Scientist: How does a binder cover a site where greasy side chains lie among lysines and glutamates, without stranding those charges? The target is a helix-turn-helix protein from Bacillaceae, possibly a single domain of it, and the binder is an 81-residue minibinder.

Target sequence: MEEKLVFKKSFGKCLRQKRTESKLTLQQLGLKADLDDNYIGKIERGQKIPSVYIFTKLSESLDLNLQYFLHEVKEEMESELSSKKWQRLH

Starting binder: NLSKKERLKIVLEEFFDYALEIIEEYKKNGKKEGKLSLKILKELMESPPKEFMKFGPEEAERYKEIKKIIKELEDDDDDDD

Folding the sequences together gives this model.
């Protein structure tokens, strides 16, 4: 449960960062990826997990290095999980 | 010049290659190492396989095989702990 919530938030944060670095609005990314911009927004806010199909569309549109991006998501999760465990214990 | 569909298939194959690498490292380094990476794969692959018919039957079959492997590894990890 906790790991899934942290994954959703970490994935969305990393995706938003890559979109912002590409200087695309949600609407522009939606047009480029052929995806609903509201749906992309929900992903970025940690409310939805994209399917692998949707992830390939986002990755192609943002020209992501897929392996590096998922590594960044893992690192964000590790930081968040360590911080939350410390806070809950103390 | 590659079509949009061909570019998406290339990205999908990169994802599959990464997923198999994570599975191999999970088996090699002990189940506790790499558990988070395996969790990430599991969450991304929870989606219905119907979307993968848009790529083709070979991609759908490979997706199904990888998802099955992840499920079996997760079940073994729970039993071992």
């Amino acid at each position: 449960m906790e790991e899934k919530l942290v994954f959703k938030k970490s994935f969305g944060k990393c995706l938003r960062q890559k979109r912002t670095e590409s200087k695309l609005t949600l609407q522009q990314l939606g047009l480029k990826a052929d995806l609903d911009d509201n749906y992309i927004g929900k992903i970025e806010r940690g409310q939805k997990i994209p399917s692998v199909y949707i992830f390939t569309k986002l990755s192609e549109s943002l020209d992501l290095n897929l392996q590096y991006f998922l590594h960044e998501v893992k690192e964000e999760m590790e930081s968040e999980l360590s911080s939350k465990k410390w806070q809950r214990l103390h | 010049n590659l079509s949009k569909k061909e570019r998406l298939k290339i990205v999908l194959e990169e994802f599959f290659d990464y997923a198999l690498e994570i599975i191999e490292e999970y088996k090699k380094n002990g189940k506790k190492e790499g558990k988070l990476s395996l969790k990430i794969l599991k969450e991304l692959m929870e989606s219905p396989p119907k979307e993968f018919m848009k790529f083709g039957p070979e991609e759908a079959e490979r997706y199904k095989e990888i998802k099955k492997i992840i499920k079996e590894l997760e079940d073994d990890d729970d039993d071992d702990d």

Colleague: The structures and binding effects here are all computed, and none is measured. At the start, binder helix 1 runs across target V52, T56, E60 and L70, while helix 2 covers target F7, F11, K74 and M77. Helix 3 meets target S51, V52 and Y53, and helix 4 also reaches V52.

Scientist: The first round makes the edit F52L, in binder helix 3. What happens?

Colleague: It is predicted to improve binding. Binder F52 rests against target V52, whereas the leucine has no stable partner in this model. Elsewhere, binder S37 gains a hydrogen bond to target K74, and binder E46 a salt bridge to target K4. The smaller side chain may let the binder settle differently. F52L enters the working design, the basis for each new comparison.

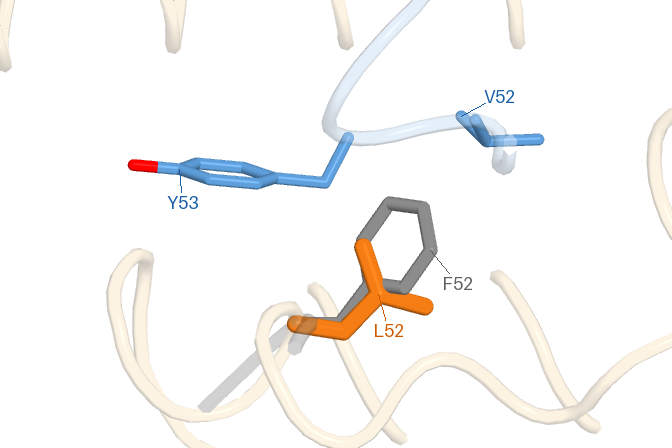
Binder F52L beside target V52 and Y53, with the old side chain gray, the new one orange and target residues blue. Each close-up shows one of several predicted models, with close polar atoms joined by dashes; only those that persist from model to model count as bonds in the text.

Scientist: What about V11A/K42L, in helices 1 and 2?

Colleague: The pair is predicted to impair binding and is dropped. Binder V11 touches target T56 and E60, but alanine reaches only T56. Binder K4 also loses its salt bridge to E60, and binder L12 leaves T56. Position 42 has no lasting contact in either form, so I suspect the shorter side chain at 11, though this round cannot separate the edits.

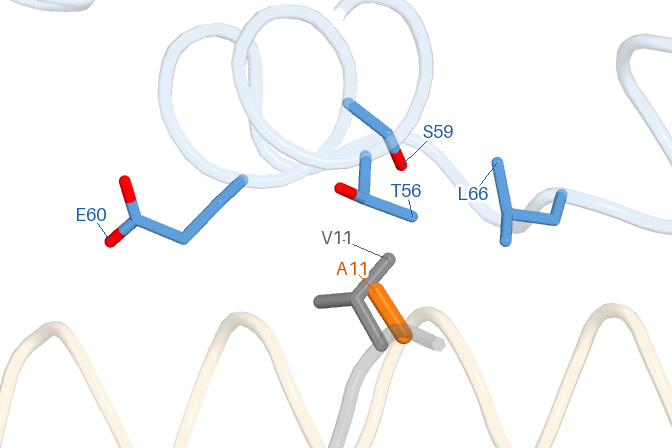
Binder V11A with target T56, S59, E60 and L66.

Scientist: And V11S/K54V, in helices 1 and 3?

Colleague: This too is predicted to impair binding, so neither edit stays. Serine keeps target T56 but loses E60, and binder K4 again parts from E60. At binder position 54, valine lies against target Y53 as lysine does. A small, polar serine may be a poor substitute for valine's branched hydrocarbon, but K54V could contribute.

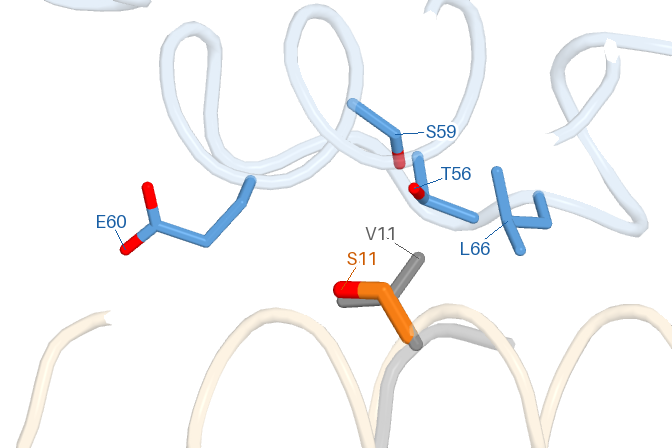
Binder V11S near target T56, S59, E60 and L66.

Scientist: How does F15R, in helix 1, fare?

Colleague: It is predicted to impair binding severely, and F15 stays. The binder's ring sits against target V52 and F55. Arginine hydrogen-bonds to the V52 backbone and touches target F55 and L66, while binder K4 and L12 lose their contacts with target E60 and T56, respectively. One hydrogen bond probably cannot repay the cost of taking a charge out of water and into a hydrophobic patch.

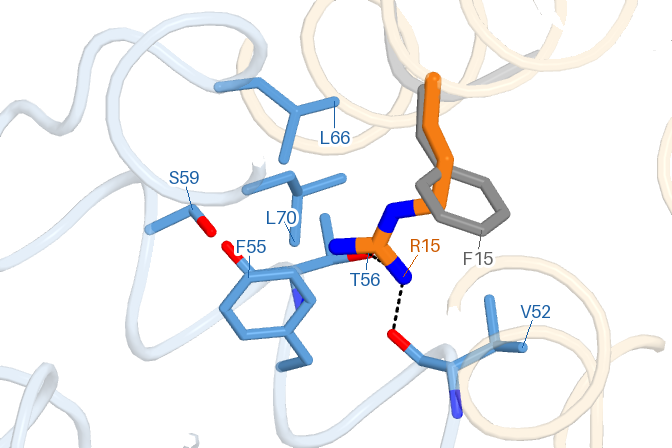
Binder F15R among target V52, F55, L66 and L70.

Scientist: What comes of K54M/Y63E, in helices 3 and 4?

Colleague: Together they are predicted to impair binding, and both are discarded. Binder K54 leans on target Y53 and binder Y63 on target V52, and neither replacement holds a contact. The salt bridge from binder E46 to target K4 also goes. Uncovering V52 and Y53 is a plausible cause, with each edit's share unknown.

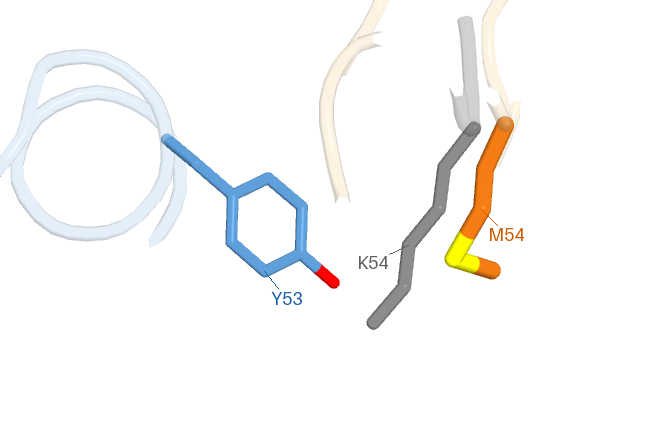
Binder K54M beside target Y53.

Scientist: Suppose helix 2 takes K39H/I40F?

Colleague: That is predicted to impair binding greatly, so the working design stands. Binder position 39 only grazes target E3 either way. Binder I40 fits against target F7, K74 and M77, and phenylalanine loses K74. Nearby, binder L36 leaves target K74 and M77, and binder L44 leaves target F55. The bulky ring may wedge the helix away, although its effect is not isolated.

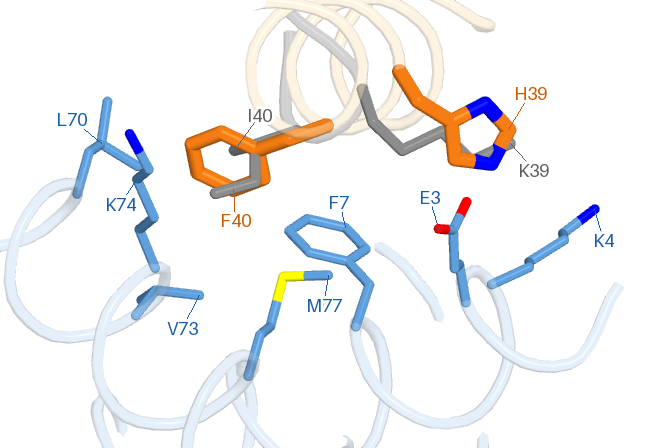
Binder K39H/I40F with target E3, F7, K74 and M77.

Scientist: What does F15R/E43N do, across helices 1 and 2?

Colleague: It is predicted to impair binding sharply and is set aside. Beforehand, binder F15 meets target V52 and F55, and binder E43 meets target K4 and F7. The variant cannot be placed reliably on the target, so its contacts are unknown. The result agrees with F15R alone and says little about E43N.

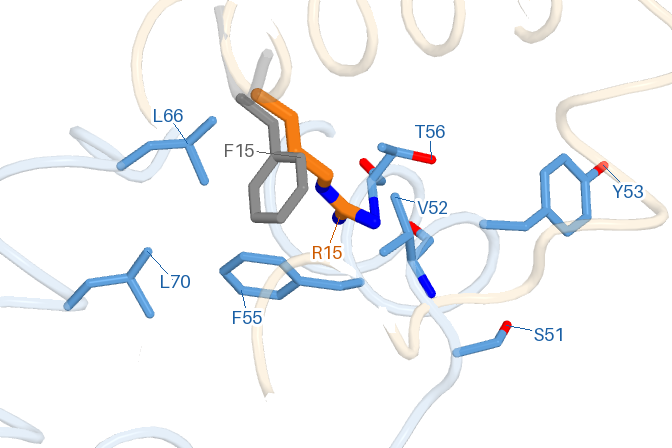
Binder F15R, with the variant overlaid on the earlier design's pose, near target V52, F55, L66 and L70.

Scientist: And E43F/D75K, in helices 2 and 4?

Colleague: This pair is predicted to improve binding. Binder F43 keeps the glutamate's contacts with target K4 and F7 and adds M1 and E3, while binder K39 now rests on E3 too. A ring plausibly suits F7 and the carbon stretches of its neighbours, and the swap removes a negative charge near E3. Binder position 75 has no regular partner before or after, but its charge reversal could still matter. Both edits join the working design and share the credit.

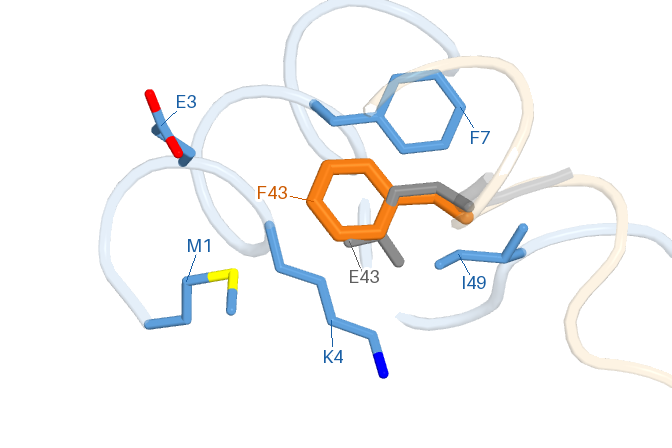
Binder E43F with target M1, E3, K4, F7 and I49.

Scientist: What about E21K, in helix 1?

Colleague: Predicted binding is essentially unchanged, and the edit is not kept. Glutamate and lysine both merely brush target Q67, suggesting that charge matters little at this edge.

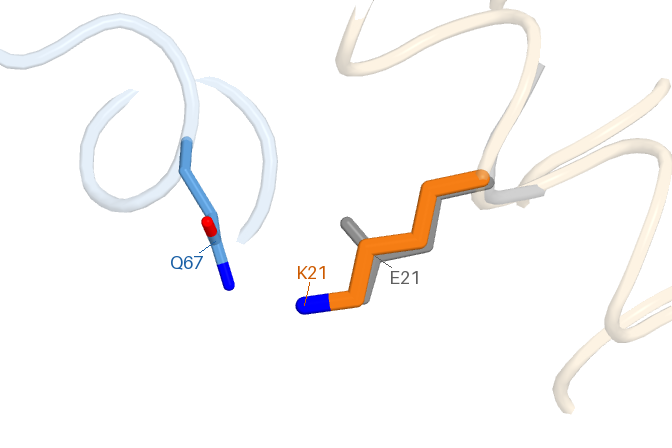
Binder E21K near target Q67.

Scientist: How does F43W, in helix 2, compare?

Colleague: It is predicted to leave binding about level, so F43 remains. Tryptophan covers target E3, K4 and F7 but not M1. Binder L36, K39 and L44 lose packing against target E78, E3 and F11, respectively. The larger ring seems tolerated without offering a net gain.

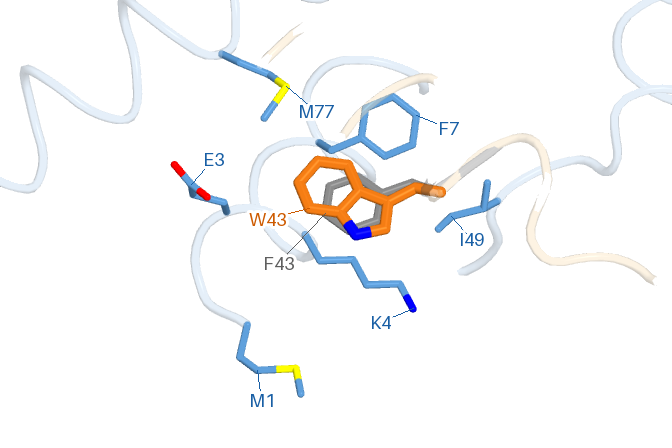
Binder F43W with target M1, E3, K4 and F7.

Scientist: What follows from E21K/K35R, in helices 1 and 2?

Colleague: Little change in binding is predicted, and neither is adopted. Binder position 21 still skims target Q67, and neither residue at 35 engages the target consistently. Binder K39 stops packing against target E3, with no evident net cost.

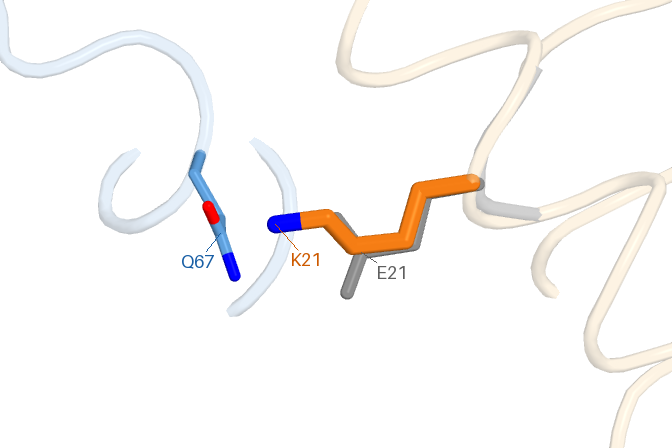
Binder E21K, from the paired edit, beside target Q67.

Scientist: And D81Q, at the binder's C terminus?

Colleague: Binding is predicted to stay much the same, so D81 is retained. Neither aspartate nor glutamine makes a persistent target contact from this loop, which probably explains the indifference.

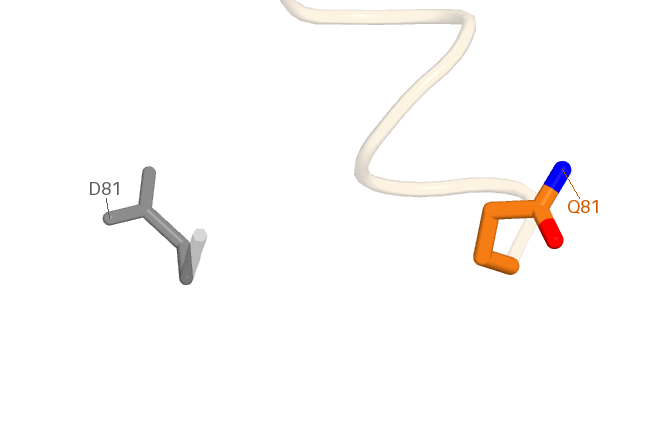
Binder D81Q, with the old binder overlaid on the new pose and no target residue near enough to draw.

Scientist: What does F43Y do in helix 2?

Colleague: The prediction is for similar binding, and the working design keeps F43. Tyrosine still lies on target K4 and F7, but trades packing against M1 and E3 for a hydrogen bond to E3. Since all three aromatics fare alike, the shared ring contact may matter more than its decoration.

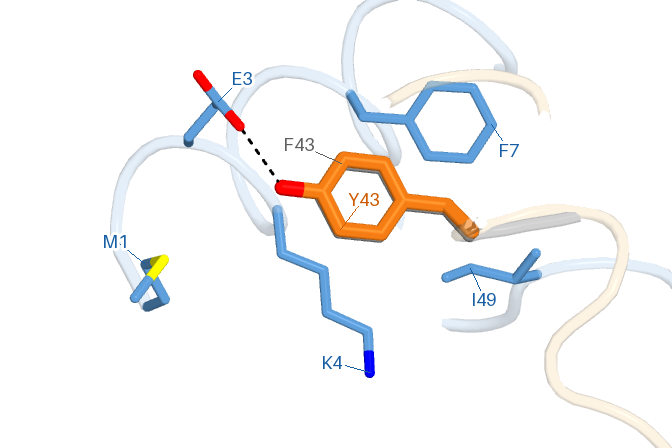
Binder F43Y among target M1, E3, K4 and F7.

Scientist: How about V11A alone, in helix 1?

Colleague: It is predicted to impair binding, so valine stays. Alanine again holds target T56 and loses E60, and binder L44 slips off target F11. This round isolates the edit, supporting the inference that valine's extra methyl groups fill useful space, and that shrinking it contributes to both earlier results at this position.

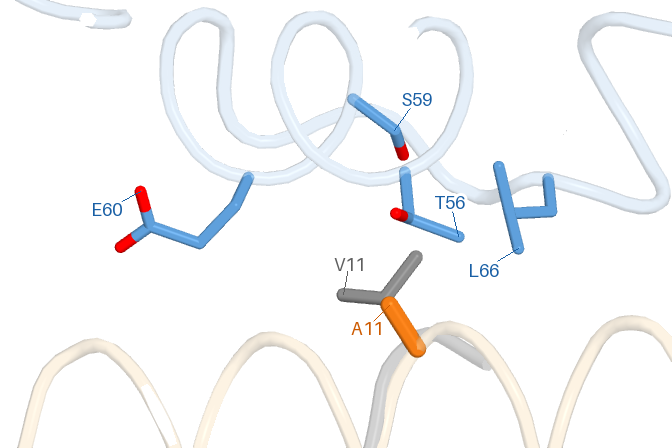
Binder V11A beside target T56, S59, E60 and L66.

Scientist: What happens with K35R/D81Q, in helix 2 and the tail?

Colleague: Predicted binding hardly moves, and the pair is left out. Unlike lysine, binder R35 forms a salt bridge with target E3 here, while binder K39 loses its packing there. Position 81 remains unengaged. One contact may simply offset the other, and surface salt bridges often add little because water competes for the charges.

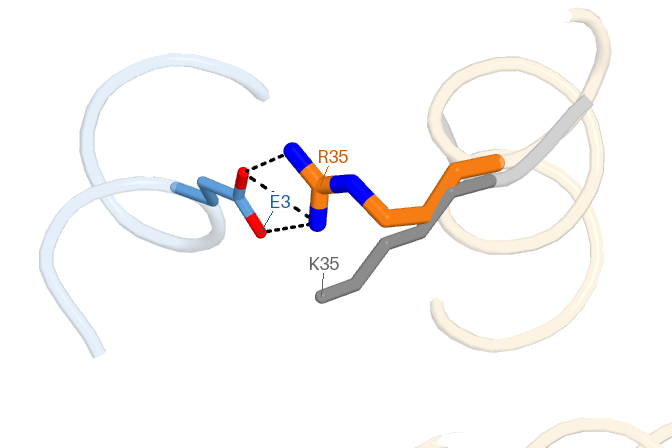
Binder K35R near target E3.

Scientist: And K4R, in binder helix 1?

Colleague: No appreciable change in binding is predicted, so lysine stays. It hydrogen-bonds to the backbone of target K32 and lies along E60. Arginine instead touches target A33, hydrogen-bonds to its backbone and to S61, and forms a salt bridge with E60. These richer contacts do not explain the flat result.

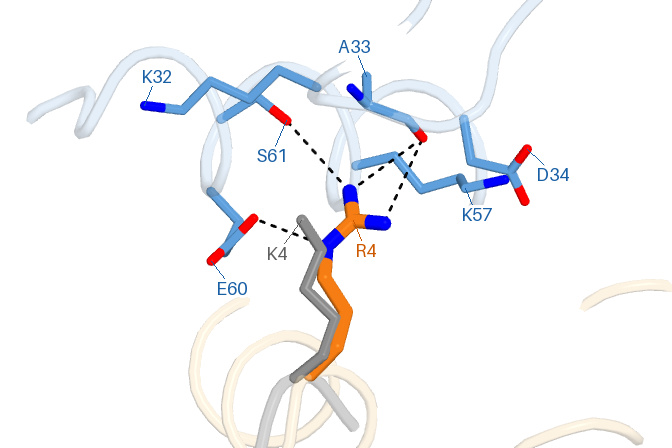
Binder K4R with target K32, A33, E60 and S61.

Scientist: What of L36Y/L52M, in helices 2 and 3?

Colleague: They come out roughly even in predicted binding and are not carried forward. Binder L36 touches target K74, M77 and E78, whereas tyrosine touches E78 and L81. Binder L52, by now against target Y53, gives way to a methionine against V52. Other contacts appear, including binder I40 with target V73, so gains and losses may cancel.

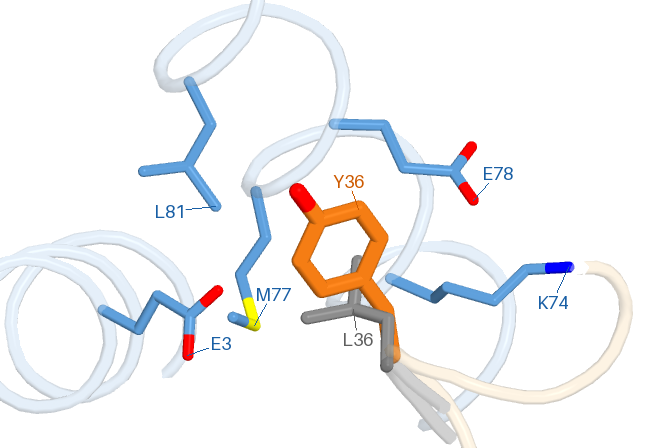
Binder L36Y with target K74, M77, E78 and L81.

Scientist: How does F15L/K39R fare, in helices 1 and 2?

Colleague: It is predicted to leave binding about where it is, and the working design stands. Leucine meets target V52 and F55 just as phenylalanine does. Arginine keeps the lysine's salt bridge to target E3 without its packing, and binder E51 and L52 come off target Y53. Set beside F15R, this suggests that position 15 needs hydrophobicity more than a ring.

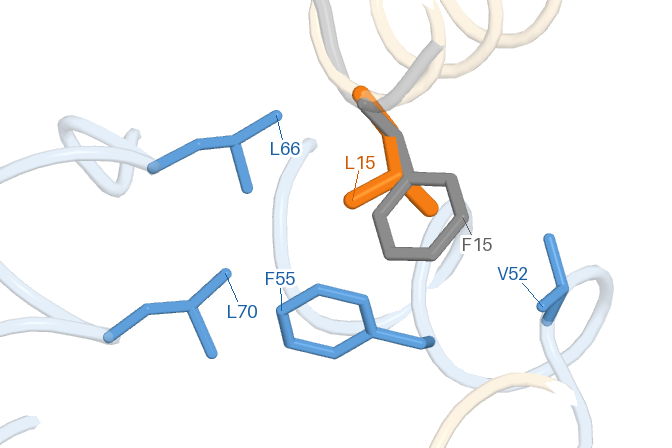
Binder F15L among target V52, F55, L66 and L70.

Scientist: Which design is best overall?

Colleague: The one carrying E43F/F52L/D75K. It is predicted to improve binding over the start, and its interface is modelled with confidence.

Final binder: NLSKKERLKIVLEEFFDYALEIIEEYKKNGKKEGKLSLKILKFLMESPPKELMKFGPEEAERYKEIKKIIKELEKDDDDDD

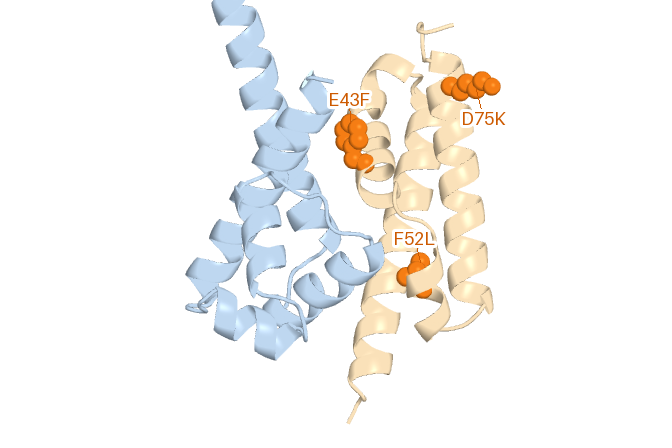
The whole final complex, with the target pale blue, the binder pale orange and side chains that differ from the start as orange spheres.

Scientist: So what does this target want from a binder?

Colleague: The predictions favor a well-fitted hydrophobic centre with charged partners around it. On binder helix 1, that means valine at 11 against target T56 and E60, and phenylalanine or leucine at 15 against target V52 and F55. On helix 2, they favor I40 and an aromatic at 43 around target F7, with binder L44 alongside, though the evidence for both preferences rests on paired edits. Leucine is preferred to phenylalanine at binder position 52, and keeping binder K54 and Y63 over target Y53 and V52 appears useful.

At the rim, binder R7, K39 and E46 pair with target E60, E3 and K4, respectively, but further polar contacts bring no clear predicted gain. The predictions argue against shrinking binder position 11 or burying arginine at 15 and, less certainly, against crowding position 40 or uncovering target V52 and Y53.